Client: The target is thymidine kinase from Planctomycetota.

Target sequence: MNHARYNRIELICGPMFSGKTTALIQRLEAARVAGRKAMAFKPALDTRYSRDELVSHDGLKLVGKCVVDVQEILQAVDTADVVGIDEIQFFDGALVDVCVTAADRGIGVILAGVDLDHRGRPFEVVEQCEAAAGLVTRLVARCARCGDVARRTQRLVPGDARIVVGGSGAYEPRCDRCFAPPD

Starting binder: QAEDAIEELLETLDEEEREAFYEFFDFSKEIMNENGLISSEEDYERFMRAVIRQFQRYLRFNQ

Predicted starting complex, target first:
């Protein structure tokens, strides 16, 4: 196992509602202001807001491309100076190989994803990207119950249903004290 | 074969999950066709497997 970290790879991680998509969009816009060609991607399954835009919870938008197979990103990587990839927890581990390949070619990679599921377990792909990233930006939210620093994503819908109607309204940020994962 | 993998996945899903899967499958196929990314039988097999994997991660995210 190679323990190398790539300075061209940044991971922005934290719970839902911590501002990850806003931070990603801001970095890509800053690159464009600096004259660099930036491309943005999101998983095709993430249709909560738009099929062709990255949209933050507070309504900030950037044109982005829906992706099913992570190799679609690799096809585009040689035409960009920097790529941003949102919601990376929905991709498989091949994503990290794409990111490393891009970084080896001198392309900046900015990743955003939820680090822990609503039971507090890490997403493997996010852990893998964290191990490869030379910069990790950990964001926090404000606990919906008490206002303290929140690092957890609380599921609000009871039961064990794996299709959650209502989108982001079915979750809220919580601190460790207020976090109550379902059984 | 990816078609067998889809059938295997579907056997583990309830009715609401199957409906969500079919909607995602159709949407993903539309995206891939618009981008010209399915040009061979091998491409279509890879597409179907990618759909399965992303949908399984969505289920994991919500579970």
């Amino acid at each position: 196992m190679n323990h190398a970290r790539y300075n061209r790879i940044e991971l922005i991680c934290g719970p839902m509602f911590s501002g990850k998509t806003t931070a990603l969009i801001q970095r890509l816009e800053a690159a464009r202001v600096a004259g660099r060609k930036a491309m943005a991607f999101k998983p095709a399954l993430d249709t909560r807001y738009s099929r062709d835009e990255l949209v933050s919870h507070d309504g900030l938008k950037l044109v982005g491309k829906c992706v099913v197979d992570v190799q679609e990103i690799l096809q585009a990587v040689d035409t960009a100076d920097v790529v941003g990839i949102d919601e990376i927890q929905f991709f498989d581990g091949a994503l990290v190989d794409v990111c490393v390949t891009a970084a080896d070619r001198g392309i900046g990679v900015i990743l955003a994803g939820v680090d822990l599921d609503h039971r507090g377990r890490p997403f493997e792909v996010v852990e893998q990207c964290e191990a490869a990233a030379g910069l990790v930006t950990r964001l926090v939210a404000r606990c919906a119950r008490c206002g303290d620093v929140a690092r957890r994503t609380q599921r609000l819908v009871p039961g064990d249903a794996r299709i959650v109607v209502g989108g982001s309204g079915a979750y809220e940020p919580r601190c460790d004290r207020c976090f109550a994962p379902p059984d | 074969q990816a078609e067998d993998a889809i059938e295997e996945l579907l056997e583990t899903l309830d009715e609401e999950e199957r409906e969500a899967f079919y909607e995602f499958f159709d949407f993903s196929k539309e995206i891939m066709n618009e981008n010209g990314l399915i040009s061979s039988e091998e491409d279509y097999e890879r597409f179907m497997r990618a759909v399965i994997r992303q949908f399984q991660r969505y289920l994991r995210f919500n579970q």

Consultant: All structures and rankings here are computed predictions, with no measured affinities behind them.

Client: What does F24Y+R60Q do to the binder?

Consultant: It ranks worse, so the starting design remains the incumbent. In helix 2, Y24 rests against target A44 and L45 as F24 does. In helix 3, Q60 loses the arginine's salt bridge to target D117, hydrogen bond to the P122 backbone and packing against F123. That loss may contribute, but neither mutation is tested alone.

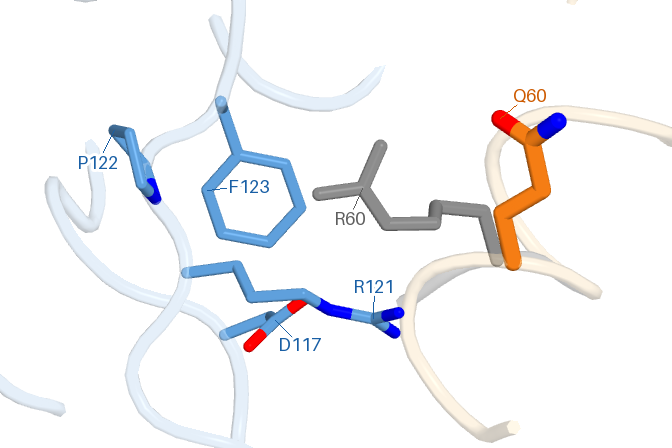
Binder R60Q is shown with target D117, R121, P122 and F123, the old side chain gray, the new orange and the target residues blue. In every panel, a dashed line is a polar contact in that particular model; some don't hold up in repeat predictions, and the text doesn't count them.

Client: How about F24M+F47L?

Consultant: This variant is far inferior by the score and is dropped. Binder F24 lies against target A44 and L45, while F47 in helix 3 grazes target V68. No reliable bound arrangement emerges with the replacements. Perhaps the rings support the binder's fold as well as its interface.

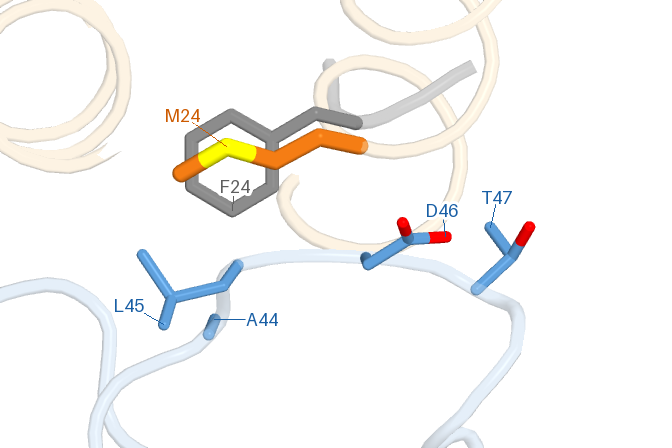
Binder F24M appears beside target A44, L45, D46 and T47.

Client: And N35R+R60Q?

Consultant: The pair is predicted to boost binding and becomes the incumbent. N35 in helix 2 only brushes target K65 and E72. The longer arginine forms a salt bridge with E72, hydrogen-bonds to the C66 backbone and lies along K65, despite the positive charges of target K65 and R51. This time Q60 hydrogen-bonds to target D117 and keeps the P122 and F123 contacts. R35 plausibly drives the gain, though it is not isolated.

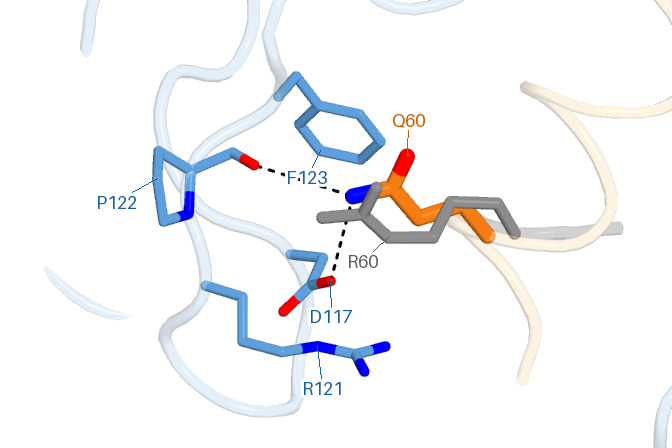
Target D117, R121, P122 and F123 surround binder R60Q.

Client: What happens with E34R+R35N?

Consultant: Predicted binding diminishes, and the incumbent stays. Reversing the charge at binder position 34 in helix 2 removes a salt bridge to target R51. N35 hydrogen-bonds to target E72 but lacks the arginine's salt bridge and backbone bond. Either loss could matter.

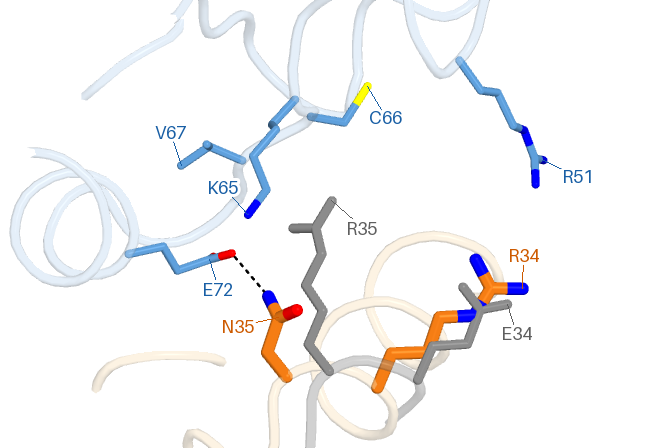
Binder E34R+R35N is drawn with target R51, K65, C66 and E72.

Client: What about F61L alone?

Consultant: It ranks far worse and is discarded. F61, late in helix 3, nestles among target M16, F90, V114, F123 and Y171. With leucine, the binder cannot be placed confidently, suggesting that this hydrophobic pocket needs a large aromatic side chain.

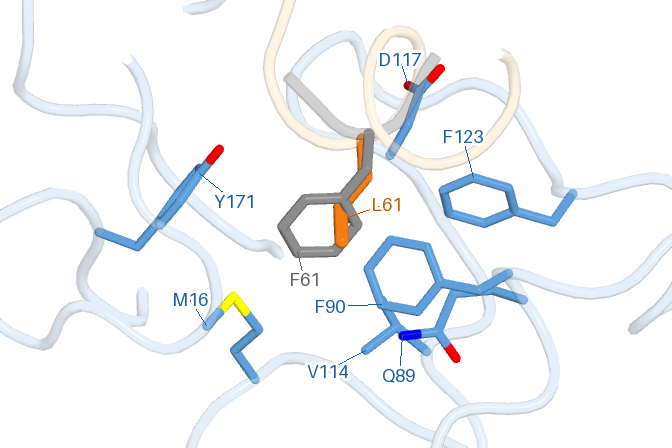
Binder F61L is shown among target M16, F90, V114, F123 and Y171.

Client: How does E17R+R46L fare?

Consultant: It is predicted to diminish binding sharply, so neither mutation stays. In the incumbent, E17 in helix 2 has no lasting target contact, and R46 in helix 3 just skims target D69. The variant yields no dependable complex, which those sparse contacts do not explain.

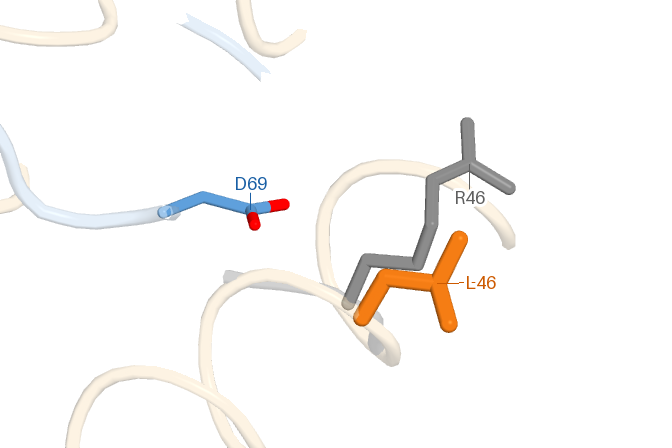
Binder R46L is overlaid on the earlier design's pose near target D69.

Client: And A50R+F61V?

Consultant: That ranks far worse, leaving the incumbent in place. A50 in helix 3 sits against target V68 and D69, and F61 occupies the hydrophobic pocket. The variant has no convincing docked position. Given F61L, losing the ring could be enough, so the effect of R50 is unknown.

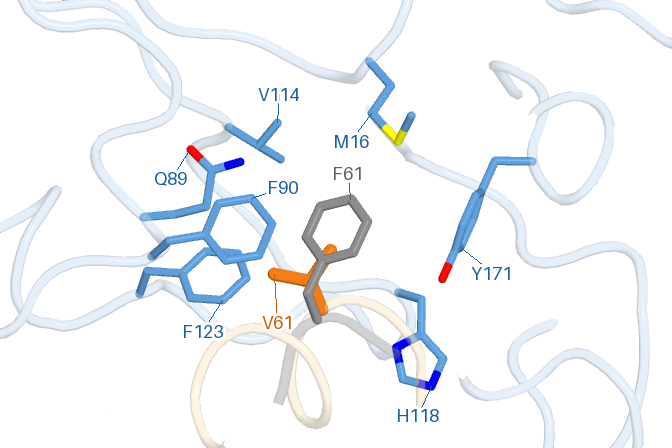
Binder F61V appears with target M16, F90, V114, F123 and Y171.

Client: What comes of E34S+L59R?

Consultant: By the score it is far inferior, and it is set aside. S34 gives up the salt bridge to target R51. In helix 3, R59 just reaches target I163, where leucine has no steady contact, and binder Q60 loses its hydrogen bond to target D117. The lost polar contacts may contribute, but the mutations cannot be separated.

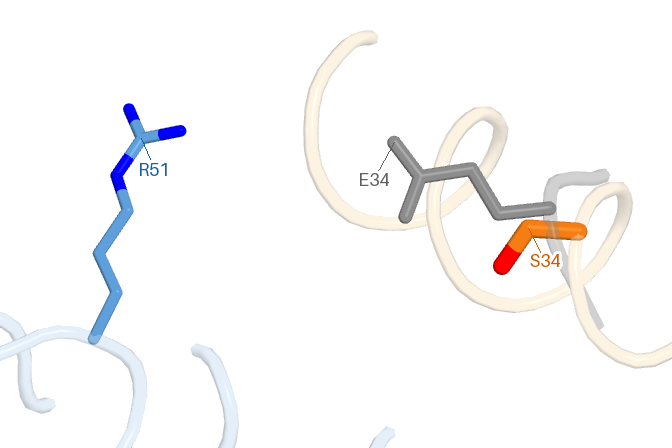
Binder E34S is shown beside target R51.

Client: What does F27Y change?

Consultant: The ranking is about level, so F27 stays. This helix 2 ring touches target A44, T47 and R51, whereas tyrosine keeps only T47. The site seems to tolerate an added hydroxyl and looser packing.

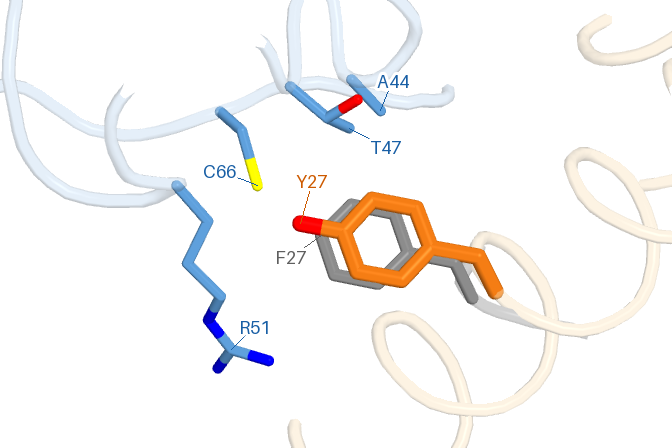
Binder F27Y is drawn with target A44, T47, R51 and C66.

Client: How about D14R+R35S?

Consultant: It ranks worse and is not kept. Binder D14, in a loop, has no stable target contact, while R14 brings positive charge near target R155. The short S35 loses the contacts with target K65, C66 and E72. Both repulsion and lost reach are plausible causes.

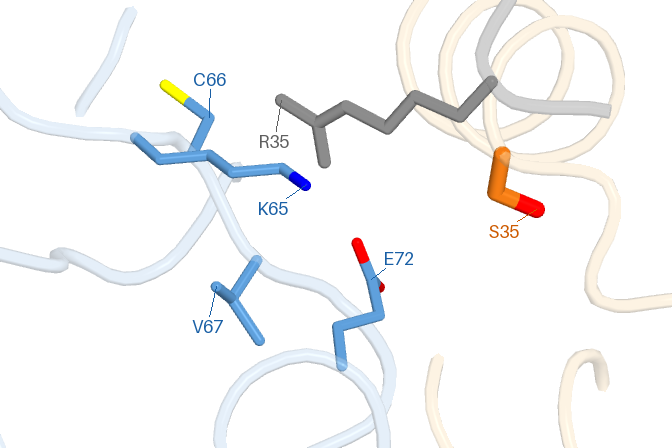
Binder R35S appears near target K65, C66, V67 and E72.

Client: And Q63R?

Consultant: This mutation is predicted to boost binding and joins the incumbent. The binder's terminal residue hydrogen-bonds to target H118 and R119 through its own backbone, with either side chain. Elsewhere, binder F27 gains packing against target C66, but the contacts offer no clear explanation.

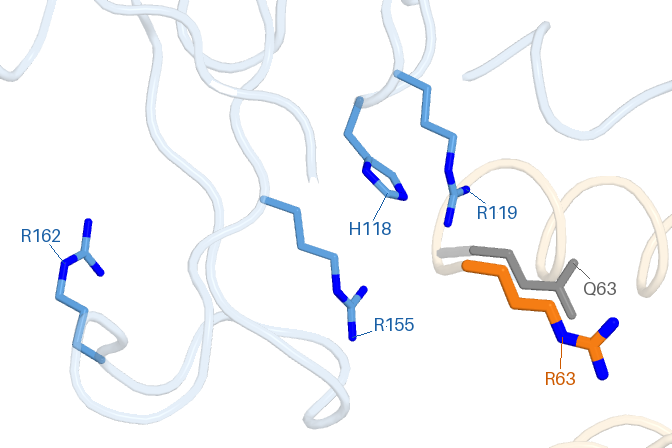
Binder Q63R is shown with target H118, R119, R155 and R162.

Client: What happens with F24V+Y58V?

Consultant: Predicted binding diminishes greatly, and the incumbent holds. V24 keeps target L45 but loses A44. In helix 3, V58 touches target F90 and I163 as well as the tyrosine's partner, L45. Binder Q54 also loses its hydrogen bond to the target A44 backbone. Valine is smaller and less suited to helices, so it may unsettle the binder despite the added contacts.

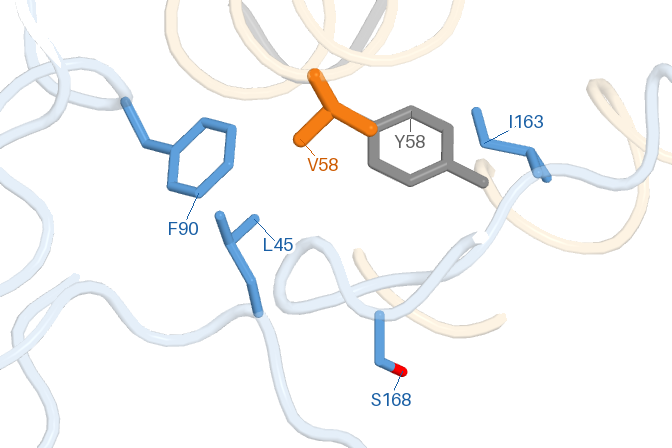
Binder Y58V is drawn near target L45, F90, I163 and S168.

Client: What about A50I+N62Y?

Consultant: The variant is superior by the score and becomes the incumbent. I50 presents more hydrophobic surface than alanine to the same target residues, V68 and D69. At the end of helix 3, Y62 keeps its backbone hydrogen bond to target R155. It trades the asparagine's side-chain bond to target Y171 for a backbone bond and packing. Fuller packing at either site may explain the gain.

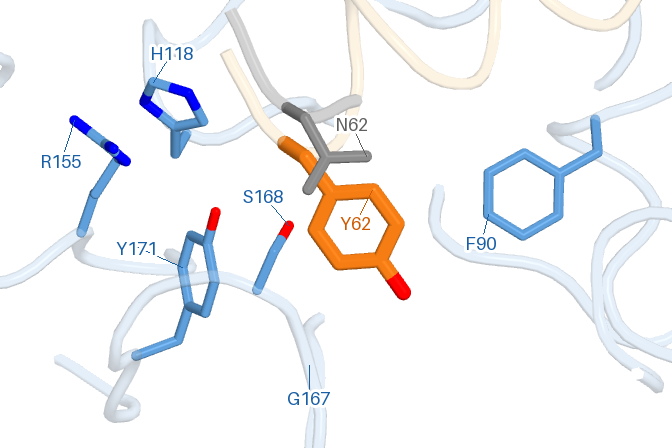
Binder N62Y appears with target F90, H118, R155 and Y171.

Client: How does F61E+Y62S fare?

Consultant: It ranks far worse and is rejected. The incumbent's F61 fills the pocket around target F90 and F123, and Y62 leans on target Y171. Without these rings, no trustworthy complex is predicted. Burying glutamate's charge would probably be costly, though S62 may also contribute.

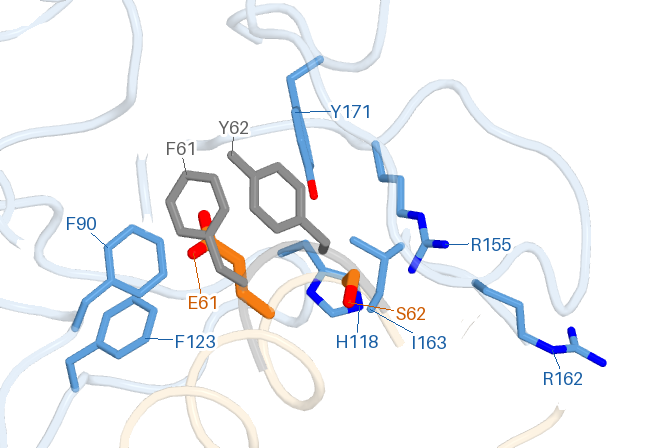
Binder F61E+Y62S is shown with target F90, F123, R155 and Y171.

Client: And R53K?

Consultant: Predicted binding is essentially unchanged, so R53 remains. Both side chains reach from helix 3 to lie against target D92 and form a salt bridge, suggesting that either positive residue serves.

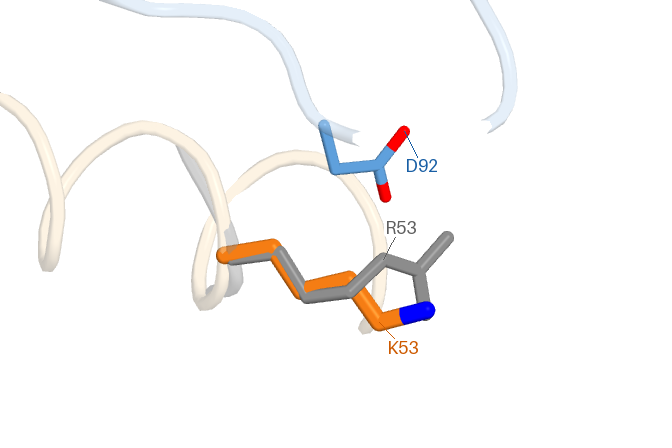
Binder R53K is drawn beside target D92.

Client: What does T12E+F27Y do?

Consultant: It roughly ties with the incumbent and is not adopted. Unlike T12, E12 in helix 1 hydrogen-bonds through its backbone to target R162. Y27 keeps target A44 but loses T47, R51 and C66. These changes may offset each other, or both may matter little.

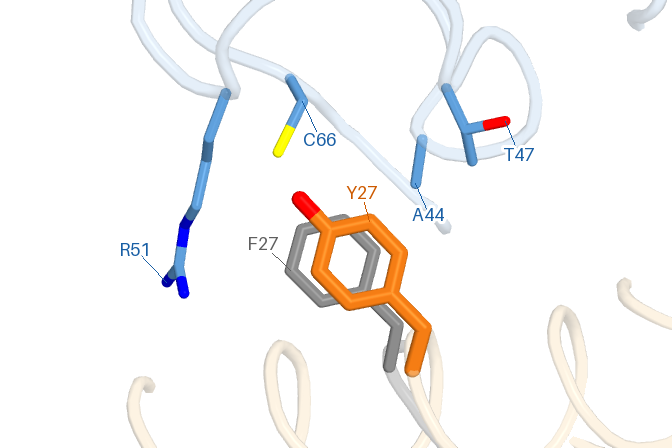
Target A44, T47, R51 and C66 are shown around binder F27Y.

Client: Which design ranks best overall?

Consultant: The one carrying N35R+A50I+R60Q+N62Y+Q63R, which ranks far better than the start and has a confidently predicted interface.

Its sequence: QAEDAIEELLETLDEEEREAFYEFFDFSKEIMNERGLISSEEDYERFMRIVIRQFQRYLQFYR

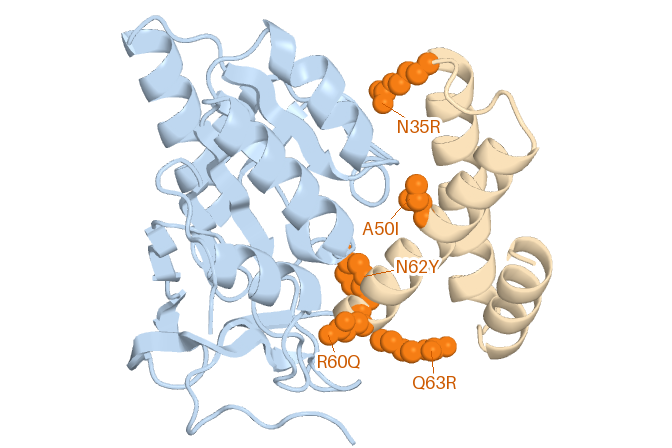
The final complex shows the target in pale blue and the binder in pale orange, with mutated side chains as orange spheres.

Client: What does this target want from a binder?

Consultant: Most clearly, the predictions favor phenylalanine at binder position 61, in the pocket lined by target M16, F90, V114 and F123. They also favor R35 reaching target E72 and the C66 backbone, and a terminal R63, for unclear reasons. Binder I50 against target V68 and binder Y62 against target Y171 are supported as a pair. Position 27 accepts phenylalanine or tyrosine, and position 53 arginine or lysine.

The predictions argue against shrinking F61. With less certainty, because those mutations come in pairs, they also disfavor charging it, removing the binder's rings at 24 and 58, shortening R35, or giving up E34 opposite target R51.